Nanobody variants against the Clp protease adapter ClpS

The nanobody covered a mostly helical surface of ClpS, the ATP-dependent Clp protease adapter protein, where methionines lay beside polar and charged side chains. All structures and binding effects here were computed rather than measured.

Target sequence: MKAHKETSAGVVMSSPMATPELDEAIEVDVATSENLPWMCIVWDDPVNLMSYVSYVFQTVLGYDKKRANELMMQVHTEGKAAVSSGERDKVEADVKKLQVAGLWATMQQAG

Starting nanobody: QVQLQESGGGLVQPGGSLRLSCAASGFLFSDKDMYWVRQAPEKGLEWVSTITDDSSKTYYKDSVKGRFTVSRDNAKNTLYLQMNSLKPEDAAQYYCAKDDDDYGGGGGDPSSRGQGTQVTVSS

Modelled complex:
Amino acid sequence: MKAHKETSAGVVMSSPMATPELDEAIEVDVATSENLPWMCIVWDDPVNLMSYVSYVFQTVLGYDKKRANELMMQVHTEGKAAVSSGERDKVEADVKKLQVAGLWATMQQAG
Amino acid sequence: QVQLQESGGGLVQPGGSLRLSCAASGFLFSDKDMYWVRQAPEKGLEWVSTITDDSSKTYYKDSVKGRFTVSRDNAKNTLYLQMNSLKPEDAAQYYCAKDDDDYGGGGGDPSSRGQGTQVTVSS
């Protein structure tokens, strides 16, 4: 029986929503709570110089000067900026590196 | 050698206007974002405004937004700050500064600032 052999393989592959109505509802709920990307947020801090913040974004997060300055200006003018996003572990690592560099960094899940 | 020379400061009454200029030499001006910063007595340097190298974006400290306009003329290697509706709290020594990779500069690396120009606002 084809559906019997690793129906998980065939069914999973062709329907990560194997029960379309239920899987779609469940997957939406799971996506909104578990699969949404994380964001690394840097907050404005009167202690740190603008040039230092830009330097940290370049050296720690690997941005070029133009992007680093754009993010730094957003932090300074809007009070905060989302400076990276992605999987939880990646963003957690980014937050820790930025905190070690002396920036006020936190993380939160999008949505 | 990087040289920045600010001018156009002076004494003005509250509500008055001034236009500051910053003449730049010794670097490729058109490749650098430029900053205006200011310093009142017994205070640290305070960021005022930023303009990108191609003028595509301008940024302002909230307290000056709508009153100050930063601009640049890359053909003349000159940065400008038009200051309108001046208030007593705007009184300070004003400096231009070029963007720099040196994080110790704070948008106003001492080696890339001039002597500044004084803005005094009194009633």

Numbering is sequential along each chain and follows no antibody scheme. Initially, the binder's framework Trp47 lay against ClpS Met50, Met73, His76 and Thr77, and its CDR2 Tyr59 against ClpS Met73 and Thr77. Every change was made in the binder, on the best design so far (the incumbent).

1. Asp33 to Trp in CDR1 was combined with Asp102 to Lys in CDR3. Asp33 had grazed ClpS Lys66 and Asn69, and Asp102 ClpS Ser51. The mutant was predicted to bind better and became the incumbent. In a shifted pose, Trp33 rested on ClpS Asn69 and Glu70, while Lys102 brushed ClpS Gln58. CDR3 gained backbone hydrogen bonds to ClpS Gln58, Lys65 and Asn69 but left ClpS Tyr52. Added packing and a reseated loop may have helped, though neither change was isolated.

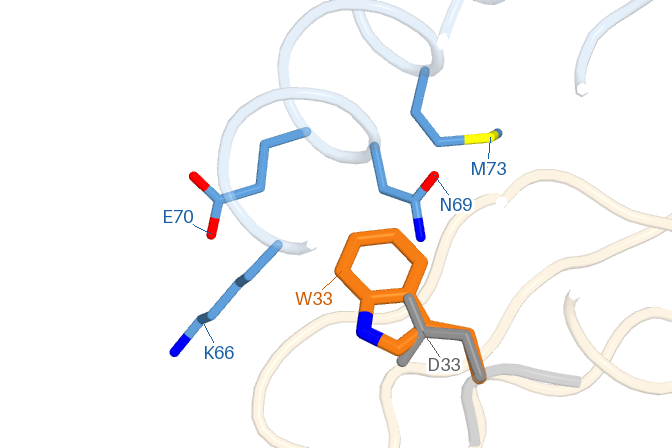
Asp33 to Trp (old side chain gray, new orange) beside ClpS Lys66, Asn69, Glu70 and Met73 (blue). Throughout, dashed lines are the polar contacts of just the one model drawn; the text counts only contacts that most of the models share.

2. Asp100 to Glu and Asp101 to Tyr altered two CDR3 residues with backbone hydrogen bonds to ClpS Lys65. Of the two designs, the incumbent was by far the better predicted binder. The mutant could not be placed reliably, perhaps because larger side chains disturbed the loop.

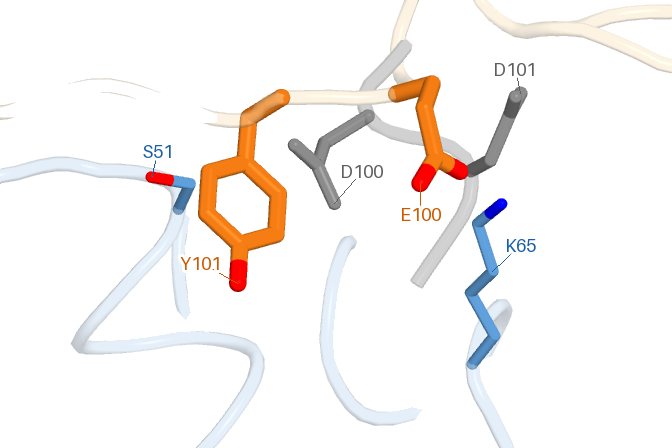
Asp100 to Glu and Asp101 to Tyr, overlaid on the earlier pose, with ClpS Ser51 and Lys65.

3. Gly107 to Asp added a side chain at a CDR3 position lacking steady target contact. Binding was expected to be stronger, and the change was kept. Asp107 met ClpS Leu49 and Ser51, hydrogen bonding to the target's Met50 and Ser51 backbone and Ser51 side chain. The carboxylate probably capped the start of a helix, where backbone amides need partners.

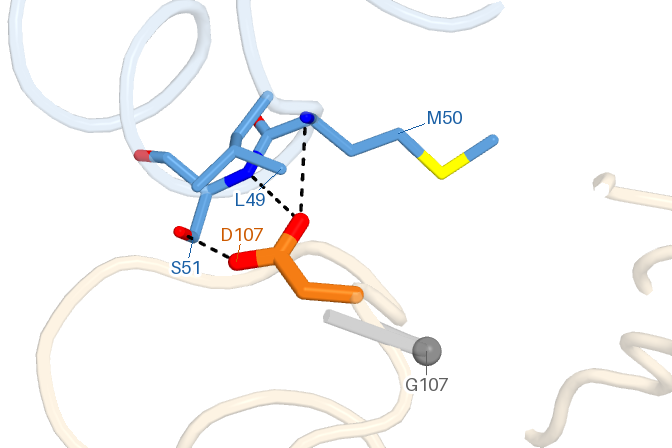
Gly107 to Asp with ClpS Leu49, Met50 and Ser51.

4. Trp33 to His replaced the ring against ClpS Asn69 and Glu70, and Asp100 to Gln altered a backbone partner of ClpS Lys65. The pair was computed to be strongly affinity-reducing. No dependable pose emerged, and either the smaller ring or the longer side chain could have been responsible.

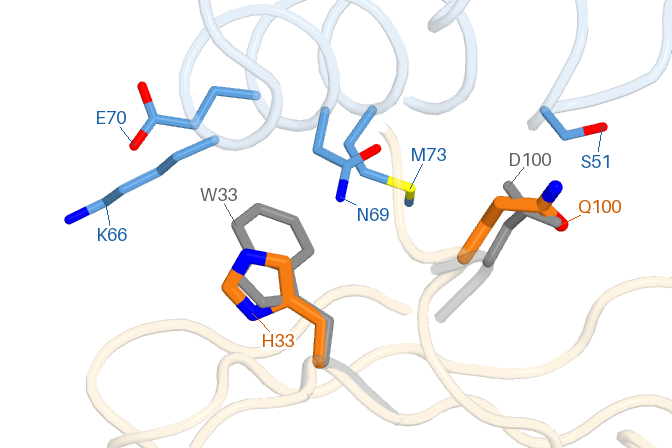
Trp33 to His and Asp100 to Gln, overlaid on the earlier pose, with ClpS Ser51, Asn69 and Glu70.

5. Gly105 to Lys and Gly106 to Val replaced CDR3 glycines that, respectively, hydrogen bonded to ClpS Asn69 and grazed ClpS Met50. With both in place, modelled binding was much worse. Neither new residue held a target contact, and backbone bonds to ClpS Gln58 and Lys65 were lost, although binder Asp101 gained a salt bridge to that lysine. The added bulk probably reshaped the loop.

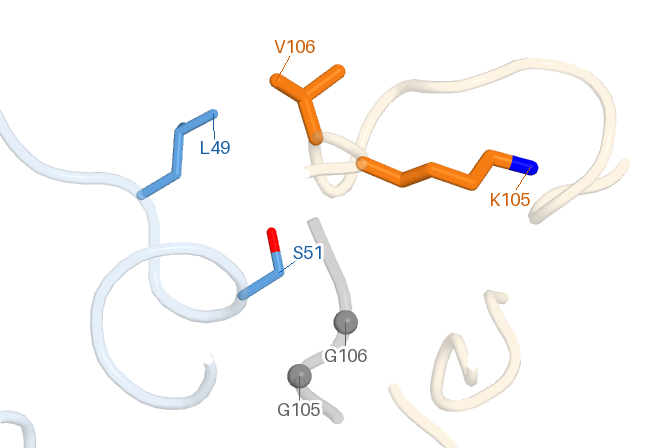
Gly105 to Lys and Gly106 to Val with ClpS Leu49 and Ser51, the old binder overlaid on the new pose.

6. Asp100 to Trp, alone, put a large ring at a position whose backbone bond reached ClpS Lys65. Calculations indicated that it strongly disfavored complex formation. No credible binding arrangement was found, suggesting that this position needed a compact side chain.

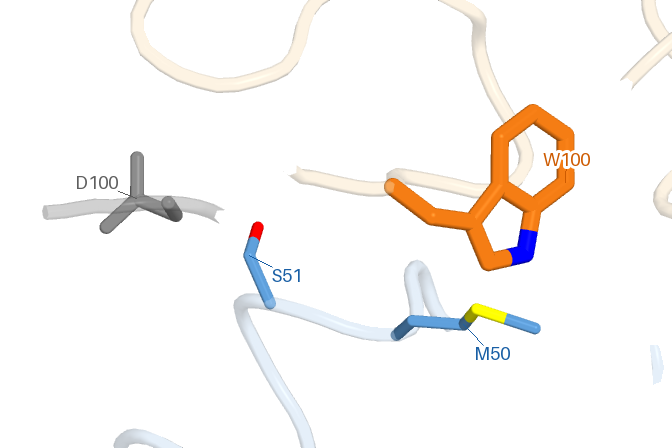
Asp100 to Trp, overlaid on the earlier pose, with ClpS Met50 and Ser51.

7. Gly105 to Pro constrained the backbone that bonded to ClpS Asn69. The mutant was predicted to be less able to bind. Pro105 contacted ClpS Met50, Ser51 and Met72 instead, while binder Tyr35 left ClpS Met50 and binder Tyr103 lost its bond to ClpS Gln58. The new packing apparently did not repay these losses.

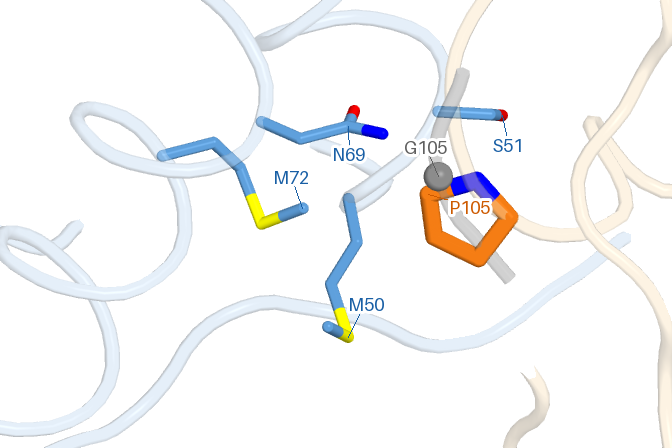
Gly105 to Pro with ClpS Met50, Ser51, Asn69 and Met72, the old binder overlaid on the new pose.

8. Tyr35 to Arg in CDR1 accompanied Asp99 to Thr in CDR3. Tyr35 had rested on ClpS Met50, and Asp99 had made a salt bridge to ClpS Lys65 and a hydrogen bond to ClpS Asn69. Between mutant and incumbent, the prediction heavily favored the incumbent. The mutant's placement was uncertain; putting charge beside methionine and removing a salt bridge were both plausible costs.

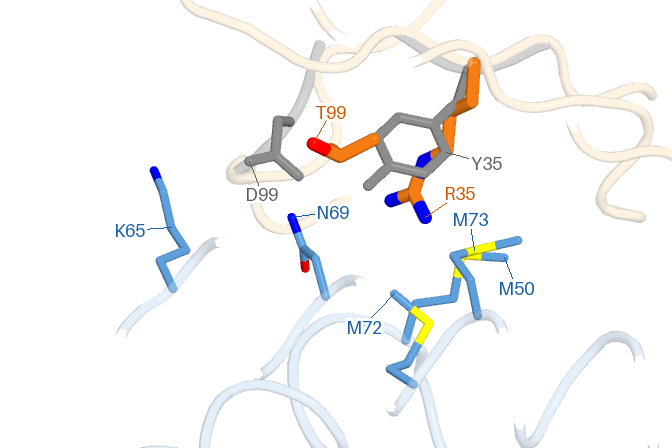
Tyr35 to Arg and Asp99 to Thr, overlaid on the earlier pose, with ClpS Met50, Lys65 and Asn69.

9. Thr50 to Met enlarged a CDR2 residue touching ClpS Met73, while Asp101 to Gln neutralized a backbone partner of ClpS Lys65. Expected binding was far weaker than the incumbent's. Without a reliable pose, crowding and lost charge attraction remained only possible explanations.

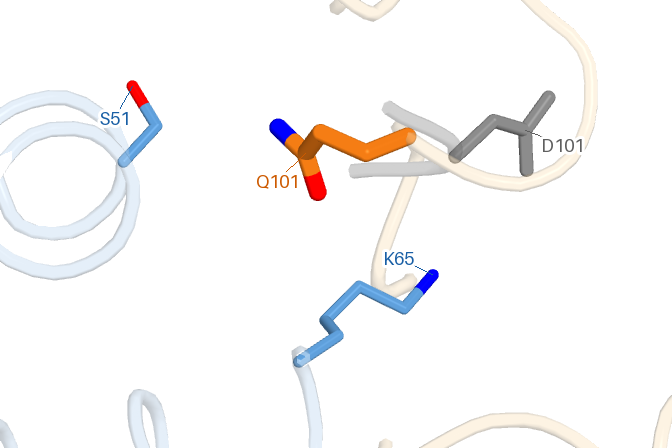
Asp101 to Gln, overlaid on the earlier pose, with ClpS Ser51 and Lys65.

10. Gly104 to Tyr replaced a CDR3 residue lightly touching ClpS Ser51, Ser54, Lys65 and Asn69. The change was predicted to reduce affinity sharply. Tyr104 reached ClpS Leu49 and made a backbone bond to ClpS Ser51, but binder residues 100, 101 and 103 lost their backbone bonds to the target. Glycine probably let the loop sit close to the helices.

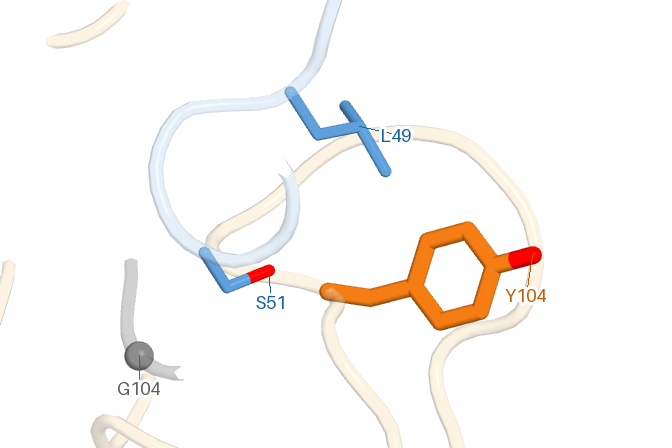
Gly104 to Tyr with ClpS Leu49 and Ser51, the old binder overlaid on the new pose.

11. Lys32 to Tyr removed a CDR1 positive charge near ClpS Lys65, and Trp33 to Phe shrank the ring on ClpS Asn69 and Glu70. With these changes, computed binding was much poorer. Tyr32 skimmed ClpS Lys65, Phe33 lay against ClpS Lys66, Asn69 and Glu70, and binder Asp53 and Asp54 gained salt bridges to ClpS Lys66. These seemingly favorable contacts did not explain the result.

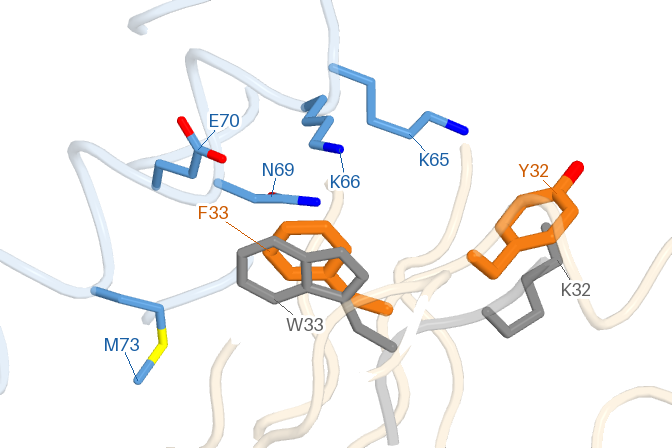
Lys32 to Tyr and Trp33 to Phe with ClpS Lys65, Lys66, Asn69 and Glu70.

12. Gly104 to Pro stiffened the loop where it brushed ClpS Ser51, Ser54, Lys65 and Asn69. The calculations weighed heavily against complex formation. Pro104 made no lasting contact, binder Tyr103 lost its bond to ClpS Gln58, and binder Asp101 traded its backbone bond to ClpS Lys65 for a salt bridge. Proline likely prevented a conformation open to glycine.

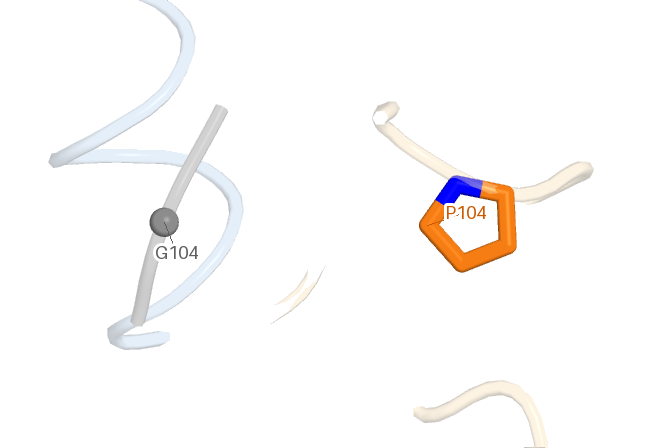
Gly104 to Pro, the old binder overlaid on the new pose, with no ClpS residue near enough to draw.

13. Lys102 to Thr was paired with Gly104 to Gln. Lys102 had grazed ClpS Gln58 and Lys65, and Gly104 had made the light contacts just described. The mutant was predicted to bind far less well. Thr102 only brushed ClpS Lys65, and Gln104 found no steady partner. Binder Tyr103 regained ClpS Tyr52, but backbone bonds to ClpS Gln58 and Lys65 and packing against ClpS Leu49 disappeared. This resembled the other Gly104 replacements, although Thr102 may have contributed.

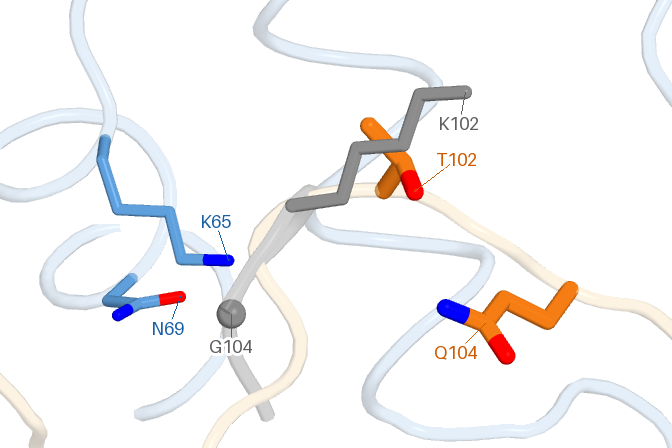
Lys102 to Thr and Gly104 to Gln with ClpS Lys65 and Asn69.

14. Asp100 to Asn was combined with Tyr103 to Thr. The old residues had made backbone bonds to ClpS Lys65 and Gln58, respectively, and Tyr103 had leaned on ClpS Tyr55. Of the two designs, the mutant was the better predicted binder, and it became the incumbent. Those contacts persisted, and Thr103 added packing against ClpS Ser51 and a backbone bond to ClpS Ser54. Threonine may have fitted closer to the helix while asparagine preserved aspartate's size, but their effects were not separated.

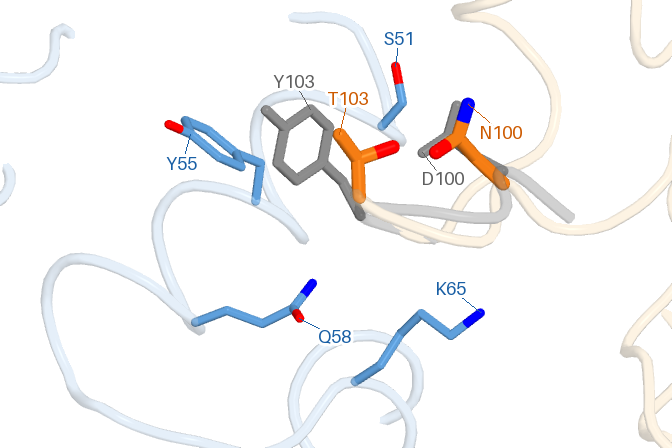
Asp100 to Asn and Tyr103 to Thr with ClpS Ser51, Tyr55, Gln58 and Lys65.

15. Trp33 to Arg replaced the ring on ClpS Asn69 and Glu70, and Asp107 to Trp replaced the group hydrogen bonded to ClpS Met50 and Ser51. Together they lowered predicted affinity greatly. No trustworthy pose resulted, plausibly because both the ring packing and the proposed helix cap were removed.

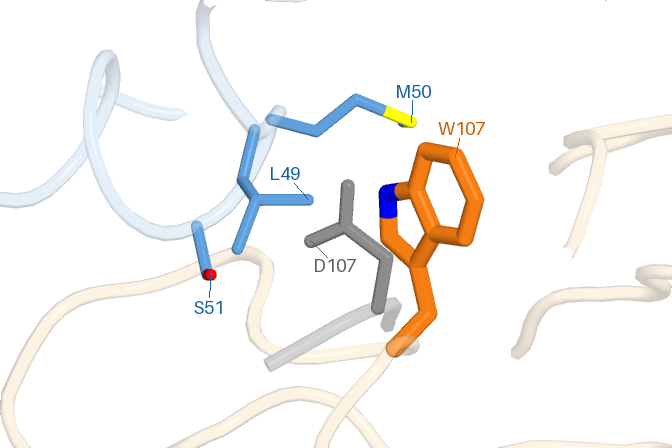
Asp107 to Trp, overlaid on the earlier pose, with ClpS Leu49, Met50 and Ser51.

16. Thr50 to Phe added bulk at the contact with ClpS Met73, and Asp99 to Asn neutralized the partner of ClpS Lys65 and Asn69. With both in place, the nanobody was expected to bind much worse. Its position on ClpS was unresolved; crowding, loss of the salt bridge or both may have been the cause.

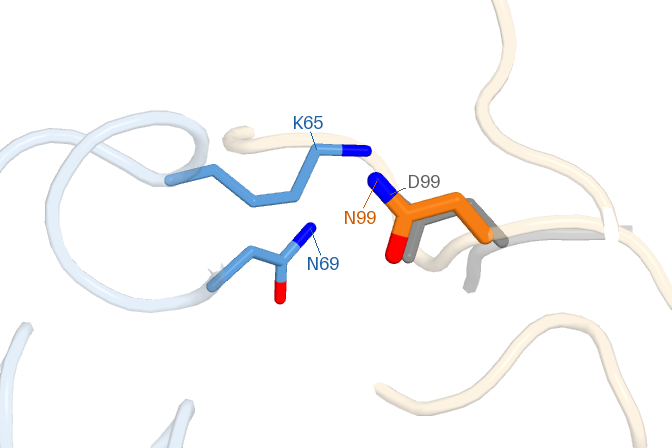
Asp99 to Asn, overlaid on the earlier pose, with ClpS Lys65 and Asn69.

The best design overall was mutant 14, carrying Asp33 to Trp, Asp100 to Asn, Asp102 to Lys, Tyr103 to Thr and Gly107 to Asp. Its interface was modelled with confidence, and its predicted binding was far better than the starting design's.

Final nanobody: QVQLQESGGGLVQPGGSLRLSCAASGFLFSDKWMYWVRQAPEKGLEWVSTITDDSSKTYYKDSVKGRFTVSRDNAKNTLYLQMNSLKPEDAAQYYCAKDNDKTGGGDGDPSSRGQGTQVTVSS

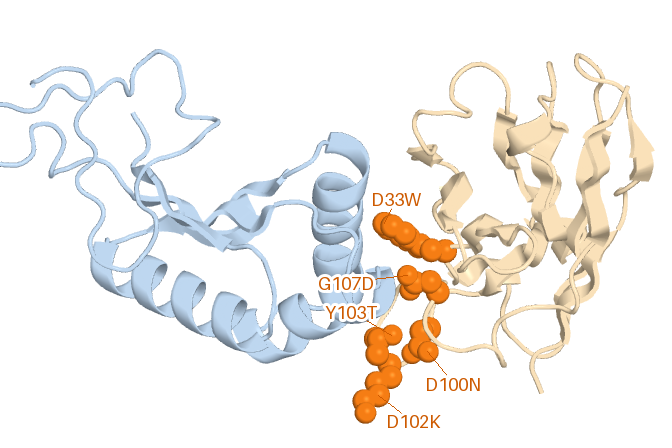
The final complex, with ClpS pale blue, the nanobody pale orange and side chains differing from the start as orange spheres.

The predictions favored a binder with aromatic side chains over ClpS Met50 and Met73 (Tyr35 and the unvaried Trp47 and Tyr59), a small Thr50 alongside, and Trp33 against ClpS Asn69 and Glu70. They favored short acidic residues at binder position 99, facing ClpS Lys65, and at 107, facing the backbone of ClpS Met50 and Ser51; only Asp107 showed its benefit in isolation. Between these, the preferred CDR3 bound mainly through backbone hydrogen bonds, with compact polar residues at 100, 101 and 103 and glycines at 104 and 105. The predictions argued against enlarging residue 100 or replacing either glycine, even where this added packing. Less directly, since the changes came in pairs, they also argued against bulk at 50, loss of charge at 99 or 101, and replacement of Trp33 or Tyr35.